A histidine in a loop, flanked by an aspartate and a second histidine, is the most distinctive residue of this site on a protein phosphatase from Halobacteria. Around it lie several arginines and a few exposed hydrophobic side chains. The binder is a nanobody. Every structure and outcome below is computed, so treat the effects as plausible predictions that no experiment has checked.

Target: MSRGDRFAPAAPGEEVVHGAAAPGFGRLDPTAAVDDWIAAMRERGVQRVCCLLSERQLERYGDLVGQYQRAFGREQVLHAPVPDHHLAARETLTDEVLPFFETADEQGEPVVTHCLAGIGRTGHVLAAWLVHARGYDPEGTIETVESTGRRPRDAVASGNATETELLALLESLA

Starting nanobody: DVQLVESGGGLVQPGGSLRLSCAASESIFSFSTMAWYRQGPGEQRELVAVINSDGDTDYADSVKGRFTISRDNAKNMVYLLMSNLRPEDTAVYYCNREFLEPWGQGTQVTVSS

Co-folded model of the target and the binder:
């Protein structure tokens, strides 16, 4: 049972883009949780997966992206690594993540994005989506994502970015 | 940017107990997964216990039932309570954040037979 997978929409009322924790978050060996995680996401109607894990974090899983591709389809899976506790590069958002979400949105096909805990990088990316596609302003998107228990300011709290840098990045995505 | 300082190691007889502590220097501790590793003489570093930000825990089979990982987010501390220690538990123990480098100096635990 994947209690604590943190599956939830990007914002109240959002029907397409969701966030979650990685399979086996909190397990010494997370590989044993992958099949159950996939089954749980499919039961929830998820059809696409965006994995934000760094290459180092993926090493704990063997072939996680391949497992997702076999379950969801090769074109239904994106690996867009973001270093833990950092902002996503603007190009990662504009050239990879947001277009991937746009395709899901246009087709009405739920997508889940995840990092490790489902809090920091996931929250940042969900905030970016809401600005880009749902008309939120940067401060409003941060407040909304925080209300779901996520931490879109994680890079700022970690000292790896400034508040100004975060807000400017989000503004540039509108 | 995060510093982790391990303490509480020492020399103990078989069957004894020790409590290791790990002090973190950063306020982001409360949303990090924390872990304890150990490295015995001539051995590779081994992951022995994890605790996620929700407080869920997991253990290597070799220590399950004898070791307990815990955290105090208000103090930015992680603990490893080790009970019923055996000579094979002799190792340098390292606290770790999110399974990432770099490593601290660790704290030596020696269980004399």
């Amino acid at each position: 049972m994947s209690r604590g997978d943190r599956f939830a929409p990007a914002a109240p009322g959002e029907e397409v883009v969701h966030g979650a924790a990685a399979p086996g978050f909190g397990r010494l060996d997370p590989t044993a949780a992958v099949d159950d995680w996939i089954a749980a996401m499919r039961e929830r109607g998820v059809q696409r997966v965006c994995c934000l894990l760094s290459e180092r974090q993926l090493e704990r899983y063997g072939d996680l992206v391949g497992q997702y591709q076999r379950a969801f389809g090769r074109e239904q899976v994106l690996h867009a690594p973001v270093p833990d506790h950092h902002l996503a590069a603007r190009e990662t958002l504009t050239d990879e993540v947001l277009p991937f979400f746009e395709t899901a949105d246009e087709q009405g096909e739920p997508v889940v994005t995840h990092c490790l805990a489902g809090i920091g990088r996931t929250g940042h990316v969900l905030a970016a989506w809401l600005v880009h596609a749902r008309g939120y302003d940067p401060e409003g998107t941060i407040e909304t994502v925080e209300s779901t228990g996520r931490r879109p300011r994680d890079a700022v709290a970690s000292g790896n970015a400034t508040e100004t840098e975060l807000l400017a990045l989000l503004e540039s995505l509108a | 940017d995060v510093q982790l300082v391990e303490s509480g190691g020492g020399l103990v007889q078989p069957g004894g107990s020790l409590r290791l502590s790990c002090a973190a220097s950063e306020s982001i501790f409360s949303f990090s997964t924390m872990a304890w590793y150990r490295q015995g003489p001539g051995e590779q570093r081994e992951l022995v216990a994890v605790i996620n930000s929700d407080g869920d825990t997991d253990y290597a089979d070799s220590v399950k039932g004898r070791f307990t990982i815990s955290r105090d987010n208000a103090k930015n501390m992680v603990y490893l309570l080790m009970s019923n220690l055996r000579p094979e538990d002799t190792a340098v123990y390292y606290c770790n954040r999110e399974f990432l480098e770099p490593w601290g100096q660790g704290t030596q635990v020696t269980v004399s037979s």

Numbering runs sequentially along each chain, without an antibody scheme. Replacements are always in the binder, and each mutant is compared with the baseline, the best design so far, which is initially the starting nanobody.

## Mutant 1

F99->G, in CDR3, is expected to reduce affinity. The phenylalanine lies against target R60, whose long side chain makes a good partner for a ring. Glycine gives this up and forms a backbone hydrogen bond to target R56. Binder F31 and E98 also reach target I119 and L116, respectively, but these gains apparently cannot repay the lost ring.

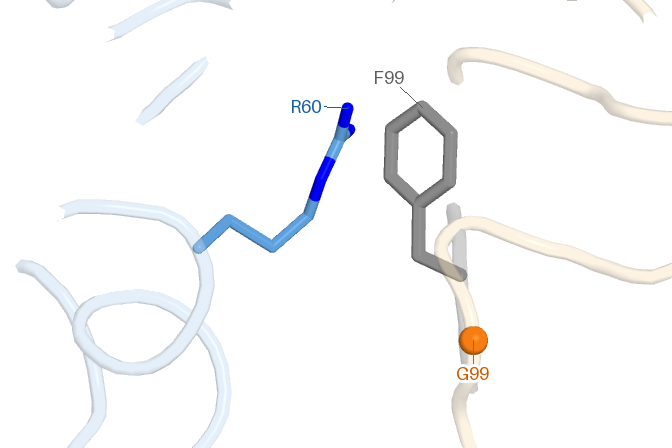
F99->G beside target R60, with the old side chain gray, the new one orange and target residues blue, as in all close-ups. These views use one predicted model apiece and draw its polar contacts as dashes; the text goes by what most predictions agree on, which may be fewer bonds.

## Mutant 2

For T33->L + S53->G + F99->G, one replacement in each CDR, the predicted effect is negative. L33 rests on target F25, which threonine only grazes, while G53 drops faint contacts with target R6 and F25. Position 99 again leaves target R60, and binder I28 leaves target S158. Since F99->G is unfavorable alone, we cannot judge the other two replacements.

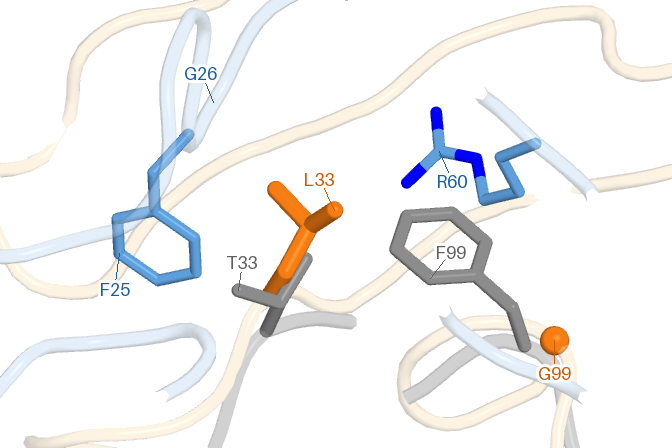
T33->L and F99->G with target F25, G26 and R60.

## Mutant 3

With S32->T + D58->N + Y59->R, in CDR1 and CDR2, the modelled interface deteriorates sharply. The mutant cannot be placed reliably, so only the old contacts can guide us. S32 and Y59 hardly meet the target, whereas D58 lies against target R27 and L28 and hydrogen-bonds to the L28 backbone. Removing its charge beside an arginine is a plausible cause, though not an isolated one.

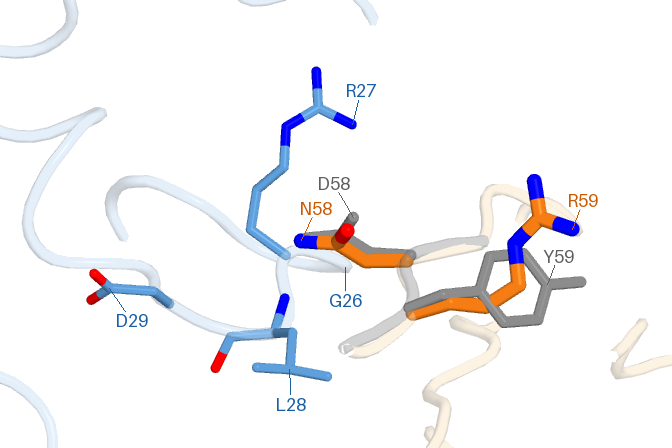
D58->N and Y59->R, laid onto the baseline pose, with target G26 to D29.

## Mutant 4

D54->S + D58->I + E101->W is expected to reduce affinity greatly. No dependable pose emerges. In CDR2, serine cannot keep the salt bridge from D54 to target R6, and the isoleucine side chain cannot hydrogen-bond to the backbone of target L28. In CDR3, E101 only brushes target R56. Stripping three acids from a binder facing so many arginines probably costs electrostatic attraction.

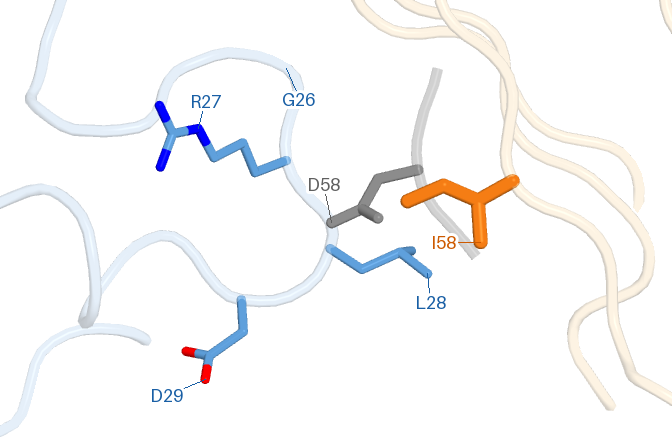
D58->I with target G26 to D29.

## Mutant 5

The predicted effect of N52->D, in CDR2, is strongly negative. The asparagine sits against target F25 and G26, and with aspartate the binding mode becomes uncertain. The two side chains have nearly the same shape, so we infer a chemical problem: aspartate loses a hydrogen-bond donor and brings a charge up against an aromatic ring. Acids do not suit every part of this site.

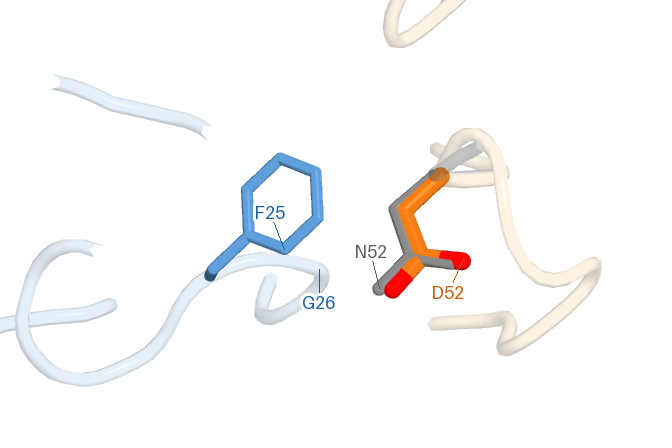
N52->D, laid onto the baseline pose, with target F25 and G26.

## Mutant 6

E98->D, in CDR3, is expected to enhance affinity. The glutamate sits near target D84, a like charge. Aspartate remains near it, but also hydrogen-bonds to target H85, rests on target L116 and forms a backbone hydrogen bond to target Q57. Elsewhere, binder F31 gains target I119, F99 gains target L116, and L100 gains target Q57. The shorter side chain seems to let the loop settle closer. This mutant becomes the baseline.

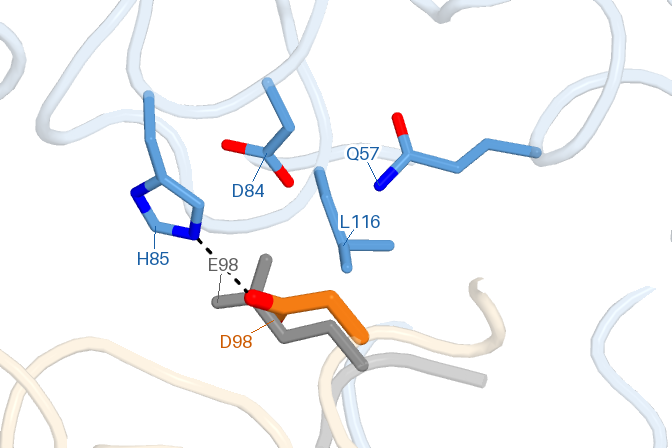
E98->D with target Q57, D84, H85 and L116.

## Mutant 7

S32->D, in CDR1, leaves predicted affinity essentially unchanged. A glancing contact with target H85 becomes a hydrogen bond. A new bond need not bring a net gain, perhaps because the carboxylate must shed water to form it. The baseline keeps S32.

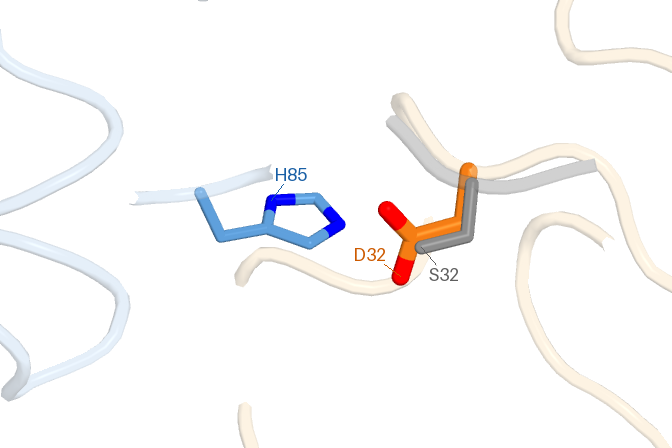
S32->D beside target H85.

## Mutant 8

D98->Y + F99->I + L100->F makes the modelled interface deteriorate severely, and the model finds no convincing placement. These CDR3 residues normally engage target R56, Q57, R60, H85 and L116. Tyrosine may be too large where even glutamate does less well than aspartate, but the other two replacements could share the blame.

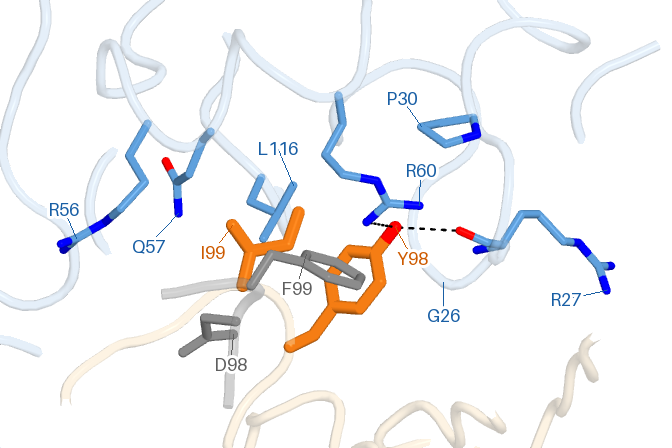
D98->Y and F99->I with target residues including Q57, R60 and L116.

## Mutant 9

With F29->S + S30->W + S32->D, all in CDR1, the modelled interface improves. Neither F29 nor S30 has a lasting target contact. Now S29 hydrogen-bonds to target D154, W30 covers the hydrophobic target I119, and D32 bonds to target H85. Binder F31 extends its contacts to target A117, G120 and D154, although I28 leaves target S158 and L100 leaves target R56.

Because S32->D alone is neutral, the gain probably involves position 29, position 30 or both. All three replacements enter the baseline.

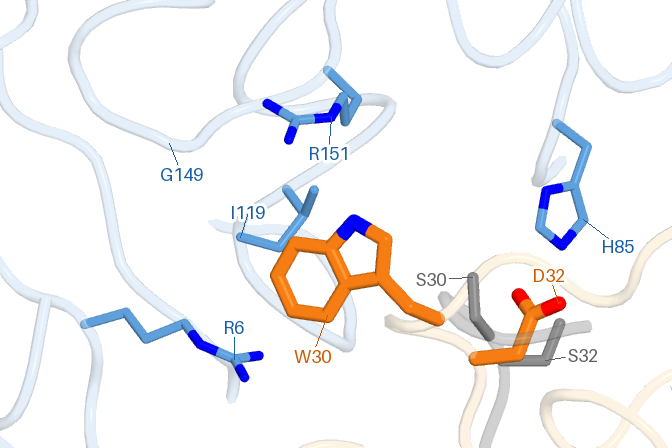
S30->W and S32->D with target residues including H85, I119 and R151.

## Mutant 10

S29->G + F99->Y + E101->S has a negative predicted effect. Y99 keeps the ring contacts with target R60 and L116 and adds a hydrogen bond to R60. However, G29 loses the bond to target D154, S101 loses the salt bridge that E101 now makes with target R56, and binder L100 leaves target Q57. These losses in CDR1 and CDR3 likely outweigh anything the tyrosine adds.

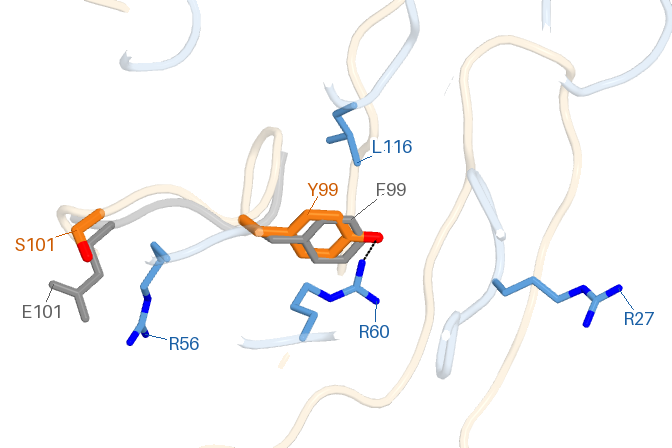
F99->Y and E101->S with target R27, R56, R60 and L116.

## Mutant 11

N52->L + S53->G + G55->D, in CDR2, is expected to reduce affinity markedly. The resulting pose is too uncertain to read. In the baseline, N52 hydrogen-bonds to the backbone of target F25, S53 bonds to target R6, and G55 makes no stable contact. Leucine, like aspartate, lacks the side-chain donor of asparagine, which may link this result to mutant 5. Replacing G55 could also strain the loop.

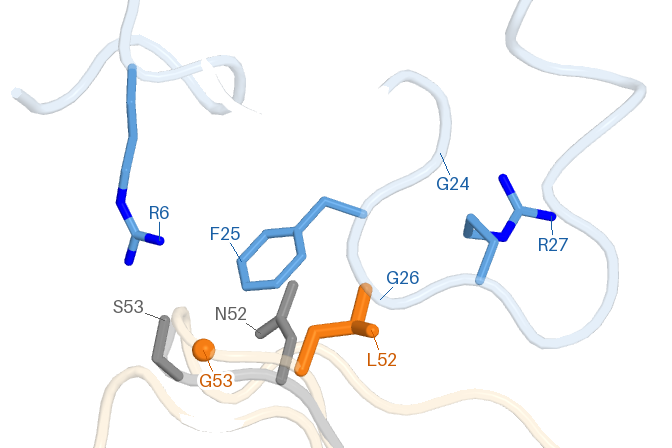
N52->L and S53->G, laid onto the baseline pose, with target R6 and G24 to R27.

## Mutant 12

For Y59->N + F99->V + L100->N, the predicted effect is heavily negative, with no trustworthy complex. Y59 in CDR2 only skims target L28. In CDR3, F99 rests on target R60 and L116, and L100 on target Q57 and D84. Valine has neither the reach nor the flat face of phenylalanine, so position 99 is a reasonable suspect among the three.

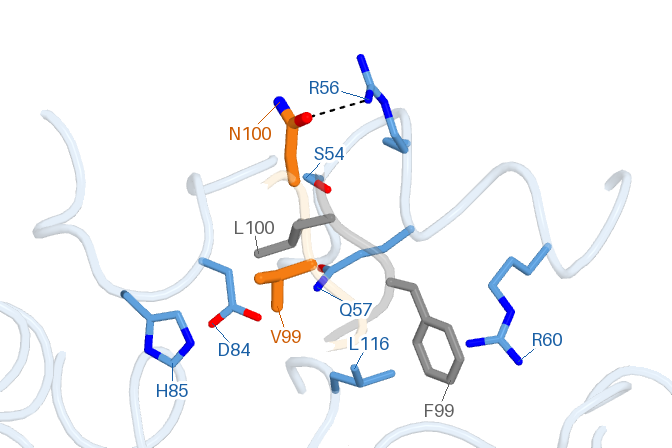
L100->N and F99->V with target residues including Q57, R60, D84 and L116.

## Mutant 13

S53->G + L100->G + E101->D is expected to enhance affinity. In CDR2, G53 gives up the hydrogen bond to target R6. In CDR3, G100 gives up target Q57 and D84 and only grazes target R56. D101 keeps the salt bridge to R56 and also lies against that residue, while binder V50 gains contact with target R27.

The contacts alone do not explain the gain well. Glycine may allow either loop a more comfortable backbone shape. All three replacements pass into the baseline.

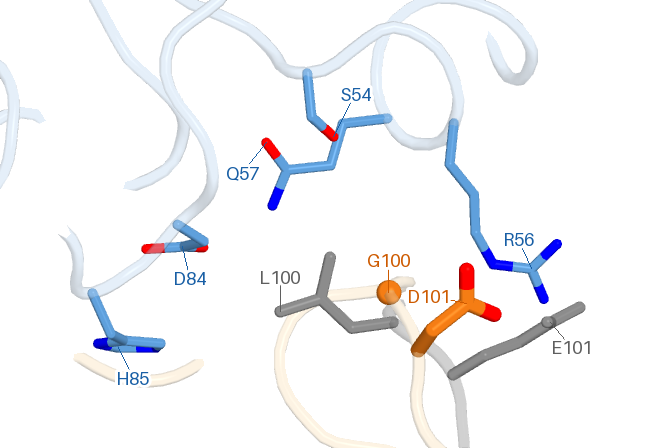
L100->G and E101->D with target residues including R56, Q57 and D84.

## Mutant 14

The modelled interface deteriorates badly with T33->L + N52->I + F99->S, spread across the three CDRs. L33 presses more fully on target F25 and G26, while I52 keeps only F25. S99 abandons target R60 and L116 and hydrogen-bonds to target D84. Binder D98 moves from target D84 to a salt bridge with R60, but D54 loses its bridge to target R6 and V50 leaves target R27. The new contacts seem to belong to a shifted, poorer fit.

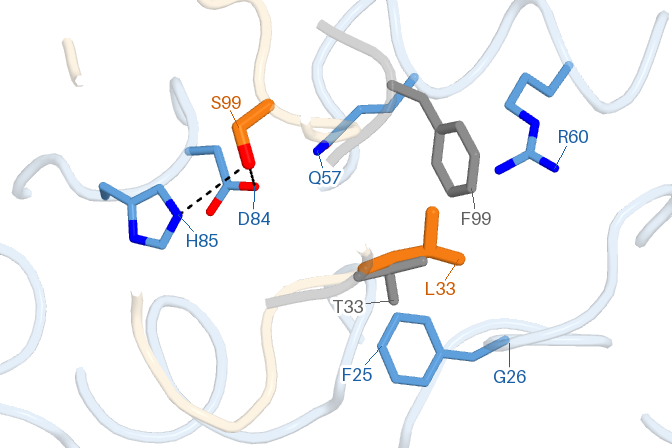
F99->S and T33->L, with the old binder laid onto the new pose, among target residues including F25, R60 and D84.

## Mutant 15

V50->F + D58->E + G100->Q carries a large negative predicted effect, and the model cannot settle on a pose. Both CDR2 residues, V50 and D58, fit against target R27 and L28, so larger side chains may crowd that loop. Glutamate keeps the charge but may overshoot the backbone hydrogen bond. Q100 also restores bulk to CDR3, so the causes cannot be separated.

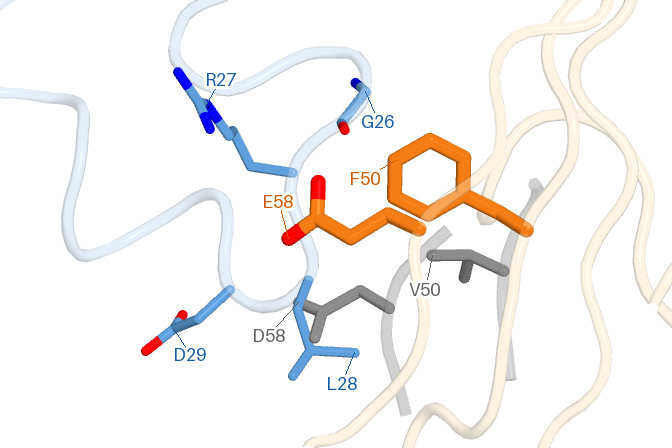
V50->F and D58->E with target G26 to D29.

## Mutant 16

F31->G + D98->G + D101->T is expected to reduce affinity substantially. In CDR1, F31 nestles among target A117, I119, G120, R151 and D154, a surface that glycine scarcely reaches. In CDR3, G98 keeps only the backbone bond to target Q57, and T101 loses the salt bridge to target R56. New hydrogen bonds, from binder S29 to target R151 and from the G100 backbone to R56, apparently compensate poorly for these combined losses.

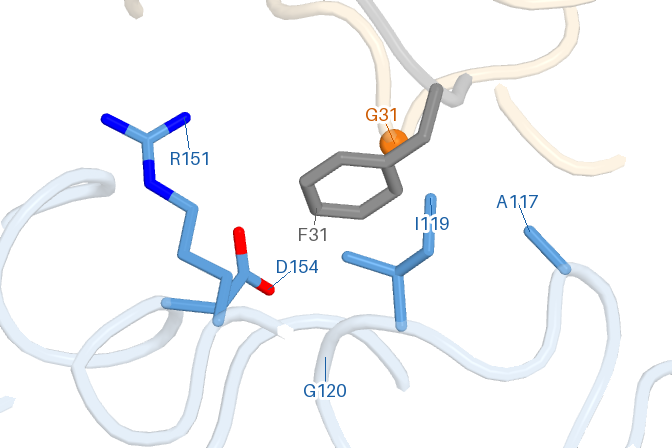
F31->G with target A117, I119, G120, R151 and D154.

## Mutant 17

With D101->E, in CDR3, the predicted effect is negligible. Both acids lie against target R56 and form the salt bridge, so length seems to matter little here. This reversal also suggests that the gain in mutant 13 comes mainly from one or both glycines. The baseline retains D101.

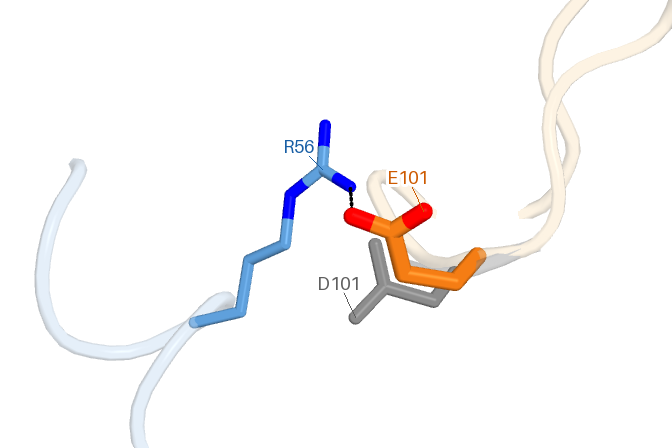
D101->E beside target R56.

## Mutant 18

D32->Q + D54->Y + D98->N, one replacement per CDR, makes the modelled interface deteriorate steeply. Q32 still bonds to target H85 and now leans on it. Y54 exchanges the salt bridge with target R6 for a hydrogen bond and touches target F25. N98 keeps target Q57 and L116 but bonds to D84 instead of H85. The contacts look reasonable and explain little by themselves, though losing three negative charges near a basic surface is a likely cause.

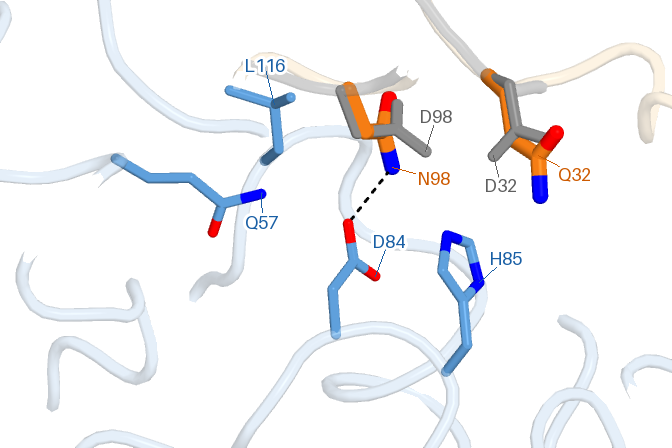
D98->N and D32->Q with target Q57, D84, H85 and L116.

## The resulting design

The best design is mutant 13, which carries F29->S + S30->W + S32->D + S53->G + E98->D + L100->G + E101->D. Its interface is modelled with confidence, and it is expected to bind far better than the starting nanobody.

Final sequence: DVQLVESGGGLVQPGGSLRLSCAASESISWFDTMAWYRQGPGEQRELVAVINGDGDTDYADSVKGRFTISRDNAKNMVYLLMSNLRPEDTAVYYCNRDFGDPWGQGTQVTVSS

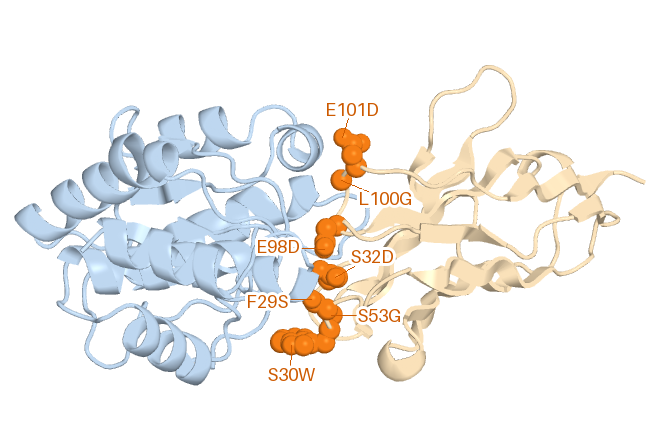
The whole final complex, with the target pale blue, the binder pale orange and side chains that differ from the start as orange spheres.

## What this target wants

The predictions favor aromatic side chains on the target's nonpolar patches: binder F31 in the hollow around target A117, I119 and R151, W30 on target I119, and F99 across target R60 and L116. Of these, only position 99 is tested alone, and there glycine is unfavorable.

They also favor acids in particular places. Binder D54 pairs with target R6, D58 holds the target loop at R27 and L28, and either aspartate or glutamate at 101 pairs with target R56. At 98, the shorter aspartate is preferred, joining binder D32 and R97 around target H85. Small residues complete the modelled fit, with serine at 29 reaching target D154, valine at 50 joining framework L47 on target L28, and glycine at 53 and 100.

On this evidence, keep the neutral amide of N52 against target F25 and G26, and avoid aspartate there. Mutants that enlarge positions 50 and 58, remove the ring at 31 or strip several acids also fare poorly in the model, although those warnings rest on combined replacements.